The binder covered a patch of a GAF domain-containing protein from Flavobacteriales where the end of a short helix meets neighboring strands and loops, mixing hydrophobic side chains, charged groups and exposed backbone. Every structure and every effect on binding described here was predicted by computation, not measured.

Target sequence: MKQHEESLAAIRQILNSDANTESKLTQIVSMVNSNYPKCIWVGFYFMNHETQMLHLGPYIGTTTEHTIIPFGKGICGQVAVSGETYVADNVQEESNYIACSLGVQAEIVVPIYDKEVLVAQLDIDSNTLSAFTDVDRMFLEEVCREIGNTIGNEMHLPSFVAQERSNSV

Starting sequence of the 78-residue minibinder: QDLYEFDFASEAGRRAMEQMLAALEGNGSPDDVAKFRRMSADELAAALQAKFDRMSPRRQANLLRTFRYQLEQLEAQQ

In silico complex, binder last:
């Protein structure tokens, strides 16, 4: 609780700094990753409401092939539809789970709103079952609320997110 | 914002409701997913409406946007 309050203060300083949006989100990913030593992946996905796809943004962890995820697909795609936080204590028990990397055991996905519009989500994977407590959920929800309230207007599918790759198919 | 503006009796409407409910359940066992495919359009509509009515306005807006898009895609496949 007190550690979370200090982290929130630092996140607010990042959000109010002169850095551009991509740099702010990269710094926040780094700080969130530092708060969860058993975390193996932390990143943002951004909503494309016109195509109903999630586009990968800044992240830390193993390189993922899931740079574009359809709404409804996987836990991230589920949150894109529901618009509410989802905590998977054991990803092997989730029928909608997409295996992103080896060793993932638990996942939390938290939505980010710009006013009434869902613009992005924070996705965190852990190699530890039930890694995310209610206290962790509340902290991460506050982080995402602060992001949305401060820079959410700059998060409507910004140019730095992963682009859909043109394949010969 | 209201689900009643959509034609739930069509095949596309039923499929869209199945997809939406599957996404909203999140934890679905194979049995939970299979049950939506066996439900009537009226049962699917009632289940979806019950979830929708308990949502905040911004979640309702997001759900309607997603449902409209998925219905249009399914109708285009017909």
């Amino acid at each position: 609780m007190k550690q979370h309050e200090e982290s929130l203060a630092a996140i607010r300083q990042i959000l109010n700094s002169d850095a551009n949006t991509e740099s702010k989100l990269t710094q926040i990913v780094s700080m969130v990753n530092s708060n969860y030593p058993k975390c193996i992946w932390v990143g943002f996905y951004f909503m494309n409401h016109e195509t109903q796809m999630l586009h990968l943004g800044p992240y830390i962890g193993t390189t993922t092939e899931h740079t574009i995820i359809p709404f409804g697909k996987g836990i991230c795609g589920q949150v894109a539809v529901s618009g509410e936080t989802y905590v998977a204590d054991n990803v092997q028990e989730e029928s909608n789970y997409i295996a992103c990397s080896l060793g993932v055991q638990a996942e939390i996905v938290v939505p980010i709103y710009d006013k009434e519009v869902l613009v992005a989500q924070l996705d965190i994977d852990s190699n530890t079952l039930s890694a995310f407590t209610d206290v962790d959920r509340m902290f991460l929800e506050e982080v995402c609320r602060e992001i949305g309230n401060t820079i959410g207007n700059e998060m409507h599918l910004p140019s730095f997110v992963a682009q859909e790759r043109s394949n010969s198919v | 914002q209201d689900l009643y503006e959509f034609d739930f009796a069509s095949e596309a409407g039923r499929r869209a409701m199945e997809q939406m409910l599957a996404a909203l359940e999140g934890n679905g066992s194979p049995d939970d997913v299979a049950k939506f495919r066996r439900m009537s359009a009226d049962e699917l509509a009632a289940a979806l409406q019950a979830k929708f009515d308990r949502m905040s306005p911004r979640r309702q807006a997001n759900l309607l946007r997603t449902f409209r898009y998925q219905l249009e895609q399914l109708e285009a496949q017909q």

The binder's first helix rested against target V81 and S82, the following loop reached target S95, and the fourth helix ran from target Y113 and E116 across to H49, T51 and Q52. Each round mutated the parent sequence, meaning the best binder so far, and was compared with it.

Round 1 tried A23Y/G26P/L63F/R65Q. Binder A23 sat against target V81, L63 grazed it, G26 lay loosely near target Q78 and Y86, and R65 rested on target H49. Predicted binding was greatly reduced, and no reliable complex emerged. Two new aromatic rings may have crowded V81, though no single mutation could be blamed.

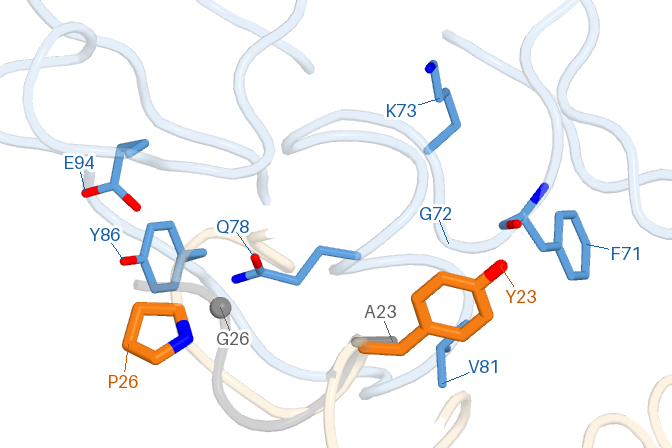
A23Y and G26P, overlaid on the parent's pose near target Q78, V81 and Y86, with old side chains gray, new ones orange and target residues blue. These views use one predicted model apiece and draw its polar contacts as dashes; the text goes by what most predictions agree on, which may be fewer bonds.

In round 2, P57N/R58K altered the fourth helix, where P57 brushed target E116 and R58 lay against target Y113 and E116. Predicted binding was reduced, with the binder's placement uncertain. Lysine kept the charge but lacked arginine's flat guanidinium group, and losing proline may also have unsettled the helix.

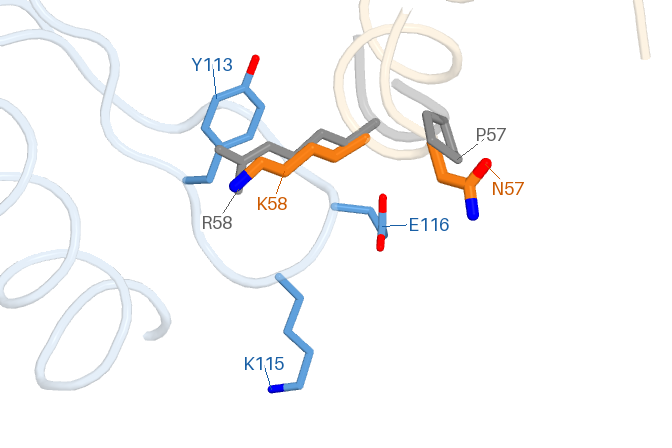
P57N and R58K beside target Y113, K115 and E116.

Round 3 made T66V alone, replacing a threonine that touched and hydrogen-bonded to target Q52. Predicted binding was greatly improved. Valine kept contact with Q52 and also reached target F71 and V81, while binder R65 gained a backbone-mediated hydrogen bond with Q52. Exchanging a hydroxyl for a methyl at nearly constant size probably suited those hydrophobic neighbors. This variant became the parent sequence.

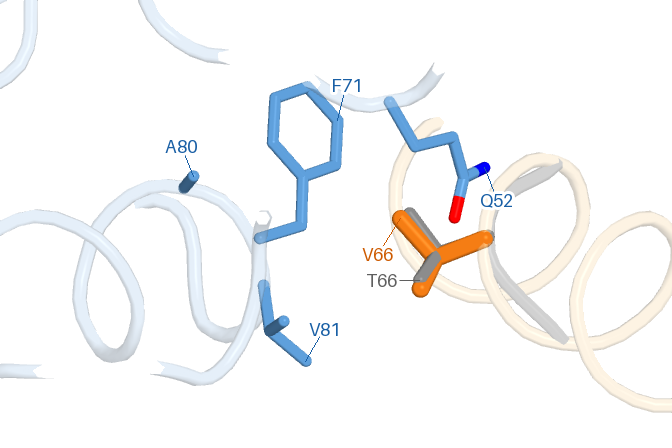
T66V among target Q52, F71, A80 and V81.

Round 4 combined A23S/S29A/R59K/V66S. Binder A23 met target V81, S29 had a backbone hydrogen bond with target S95, and V66 contacted target Q52, F71 and V81. R59 lay on target G83, hydrogen-bonded to the S82 backbone and formed a salt bridge with E84. The combination sharply reduced predicted binding and yielded no dependable structure. Returning a hydroxyl to position 66 was a plausible, unisolated cause.

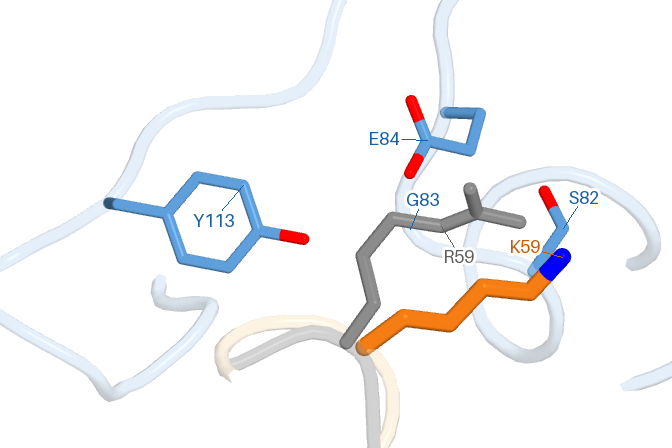
R59K next to target S82, G83 and E84.

L63I, in round 5, replaced a leucine that only skimmed target V81. Predicted binding was reduced. Isoleucine pressed more closely on V81, but backbone hydrogen bonds from binder N27 and G28 to target S95 disappeared, as did that between R65 and target Q52; N27 bonded to target N96 instead. Branching nearer the backbone may have nudged the binder out of position.

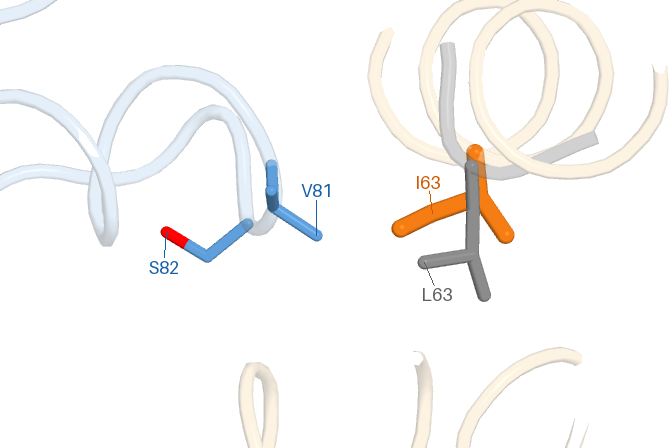
L63I near target V81 and S82.

Round 6 introduced L24R/G26S/P30E/Q70R. Binder L24 leaned on target S82, G26 made a backbone hydrogen bond with target Q78, P30 had no consistent partner, and Q70 grazed target Q52. A large reduction in predicted binding followed, without a trustworthy complex. Charging position 24 or restricting the flexible glycine could each have contributed.

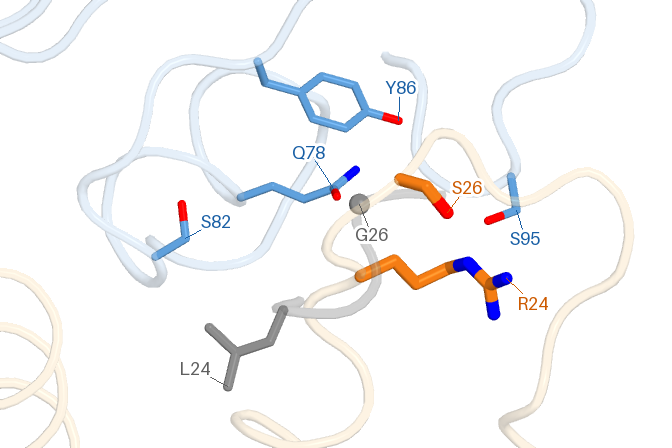
L24R and G26S near target Q78, S82, Y86 and S95.

Round 7 tested R65S, shortening the arginine that rested on target H49 and had a backbone hydrogen bond with target Q52. This reduced predicted binding. Serine kept only a faint contact with Q52, and binder N27 lost its bond to target S95. The long side chain apparently mattered for covering H49.

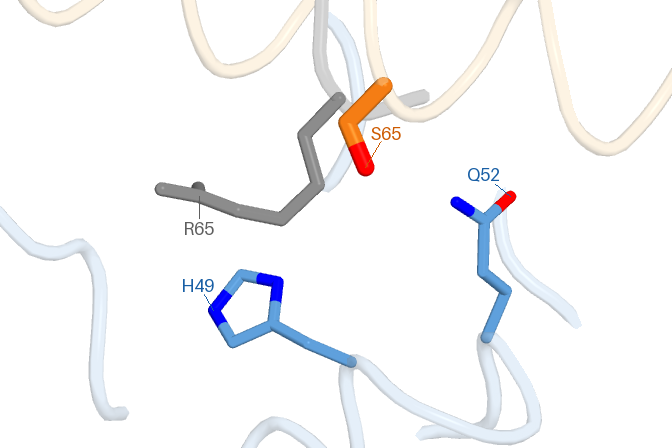
R65S beside target H49 and Q52.

Round 8 paired A23S/R58V, at the alanine facing target V81 and the arginine against target Y113 and E116. Predicted binding was strongly reduced. Both new residues kept the same partners, although binder N27 and G28 lost their backbone bonds to target S95. The contacts explained little of so large an effect; a hydroxyl beside V81 or the missing positive charge near E116 might have been responsible.

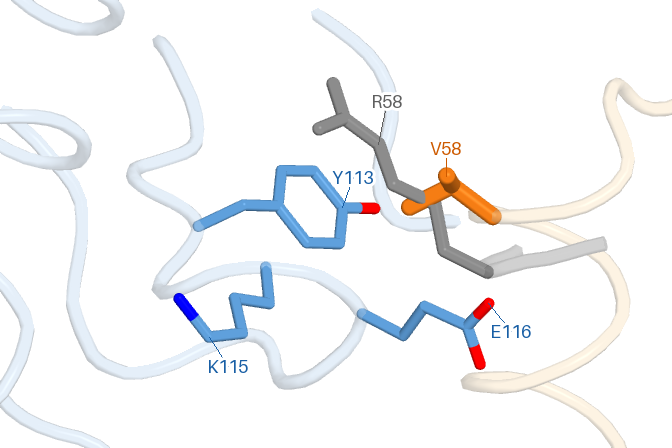
R58V alongside target Y113, K115 and E116.

In round 9, M20F/V66K changed a methionine touching target V81 and the valine lying against target Q52, F71 and V81. Predicted binding was much reduced, and the binder found no convincing placement. Lysine's charge probably suited this hydrophobic spot poorly, though the rigid phenylalanine may have interfered too.

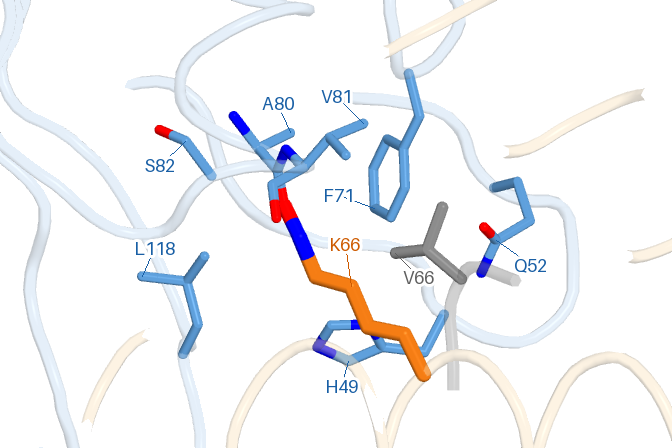
V66K among target Q52, F71 and V81.

Round 10 brought R59Q/Y69N. Binder R59 engaged target S82, G83 and E84, while Y69 lay over target T51 and Q52 and hydrogen-bonded to the T51 backbone. Together the mutations improved predicted binding. Q59 retained only G83, and N69 hydrogen-bonded to the target H49 backbone while still touching Q52. Binder R65 lost its bond to Q52, V66 its contact there, and N27 its bond to target S95. The smaller amides may have let the helix settle differently, but the contacts did not clearly explain the gain. Both passed into the parent sequence.

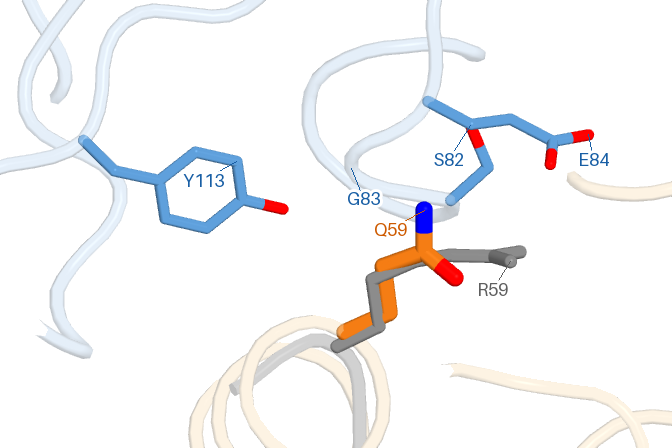
R59Q near target S82, G83 and E84.

Round 11 tried L24P/P57K, where L24 covered target V81 and S82 and P57 brushed target E116. Predicted binding was reduced by a wide margin. P24 only grazed target E84, K57 had no lasting partner, and binder A23 left V81. New backbone bonds from binder G26 and G28 to target Y86, and a renewed V66 contact with V81, did not compensate. Proline probably distorted the first helix.

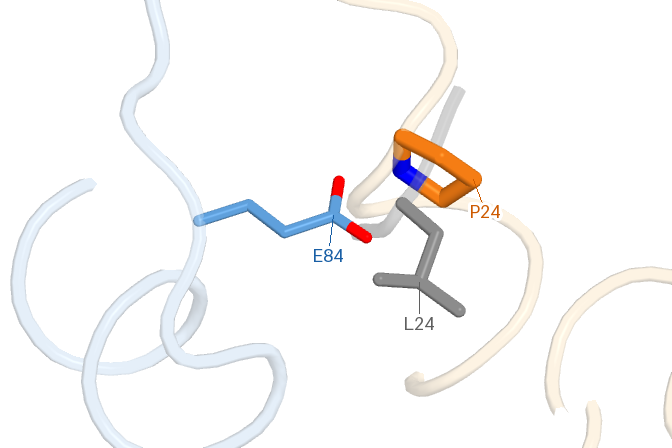
L24P near target E84, with the old binder overlaid on the new pose.

Round 12 made N62W/R65Y. Binder N62 hydrogen-bonded to the backbone of target A80 and V81 and touched target L118, while R65 lay on target H49. Predicted binding was severely reduced, leaving no credible complex. Tryptophan probably could not reproduce the compact amide's bonds to the end of the target helix, although the tyrosine may have shared the cost.

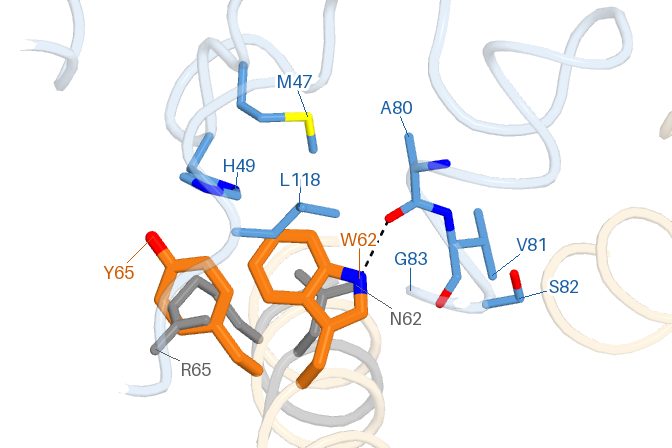
N62W and R65Y near target H49, A80, V81 and L118.

A61K, in round 13, lengthened an alanine at the fringe of target E116. Predicted binding was essentially unchanged, and the parent sequence was kept. Lysine also only brushed E116, suggesting that an opposite charge nearby gained little without close contact.

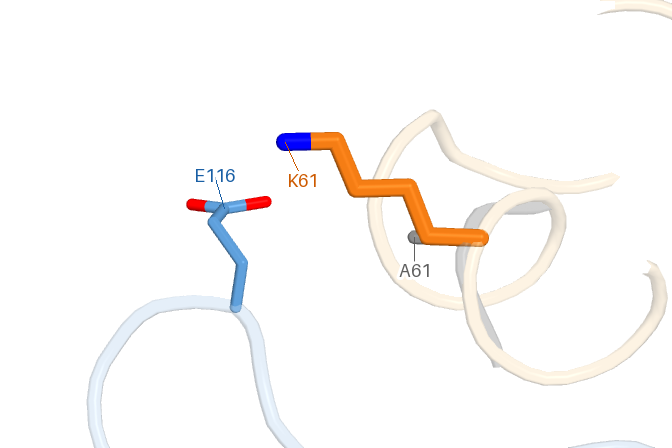
A61K beside target E116.

Round 14 combined L24H/Q59N/R65K/Q73E. Binder L24 contacted target V81 and S82, Q59 target G83, and R65 target H49, while Q73 hydrogen-bonded to the target T51 backbone. Predicted binding was heavily reduced, and no reliable pose was found. Histidine made position 24 more polar, and glutamate could not donate a hydrogen bond as glutamine can, but the causes were inseparable.

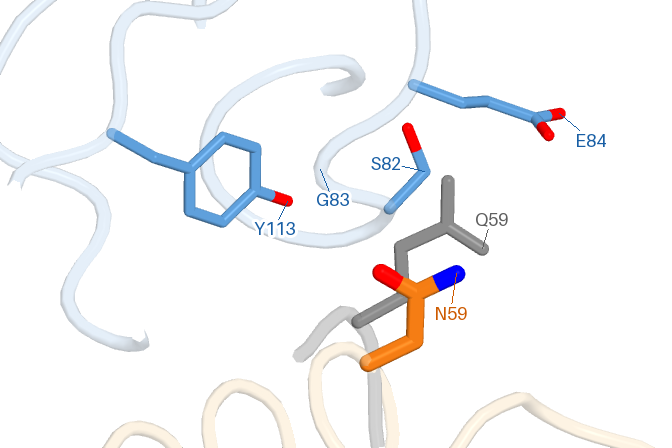
Q59N, overlaid on the parent's pose near target S82, G83 and E84.

Round 15 introduced N27K/G28P/S29L/A61I. In the binder loop, N27 and S29 rested on target N96 and G28 grazed it; A61 lay just within reach of target E116. Predicted binding was improved, and all these mutations were kept. P28 settled against target S95 and I61 against E116, while K27 and L29 only skimmed target N96 and G72, respectively. A stiffer loop or closer packing at position 61 could have helped, but neither was tested alone.

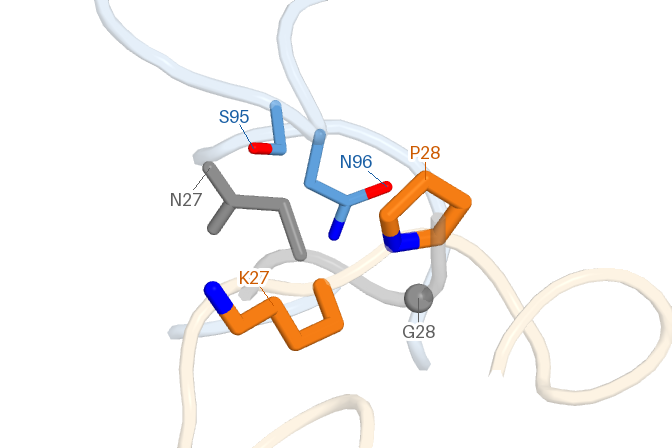
N27K and G28P near target S95 and N96, with the old binder overlaid on the new pose.

That variant was the best overall, carrying N27K/G28P/S29L/R59Q/A61I/T66V/Y69N. Its interface was confidently modelled, and its predicted binding was greatly improved over the start.

Final sequence: QDLYEFDFASEAGRRAMEQMLAALEGKPLPDDVAKFRRMSADELAAALQAKFDRMSPRQQINLLRVFRNQLEQLEAQQ

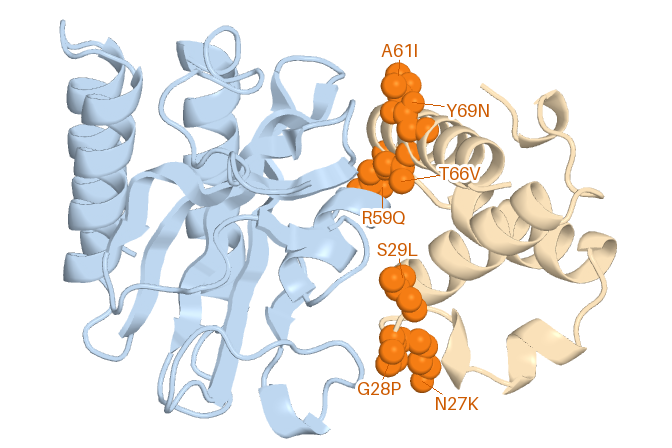
The final complex, with the target pale blue, the binder pale orange and side chains that differ from the start as orange spheres.

Against this target, the predictions favored hydrophobic cover of F71 and V81 surrounded by hydrogen bonds to exposed backbone. The clearest single-mutation evidence supported a small hydrophobic residue at binder 66, beside target F71, a long arginine at 65 over target H49, and leucine over isoleucine at 63.

Evidence from combined mutations was less direct. It favored keeping binder A23 and L24 against target V81, R58 against target Y113 and E116, and N62's amide at the backbone of target A80 and V81. Binder N69 and Q73 supplied amides for the backbone of target H49 and T51. The best design also accommodated P28 by target S95, I61 by E116 and a neutral Q59, so the salt bridge to target E84 appeared dispensable.

The predictions argued against polar or charged replacements at binder 23, 24 and 66, proline at 24, and bulky aromatics around target V81. Extra contacts alone did not guarantee better predicted binding, particularly when they came at the expense of hydrogen bonds elsewhere.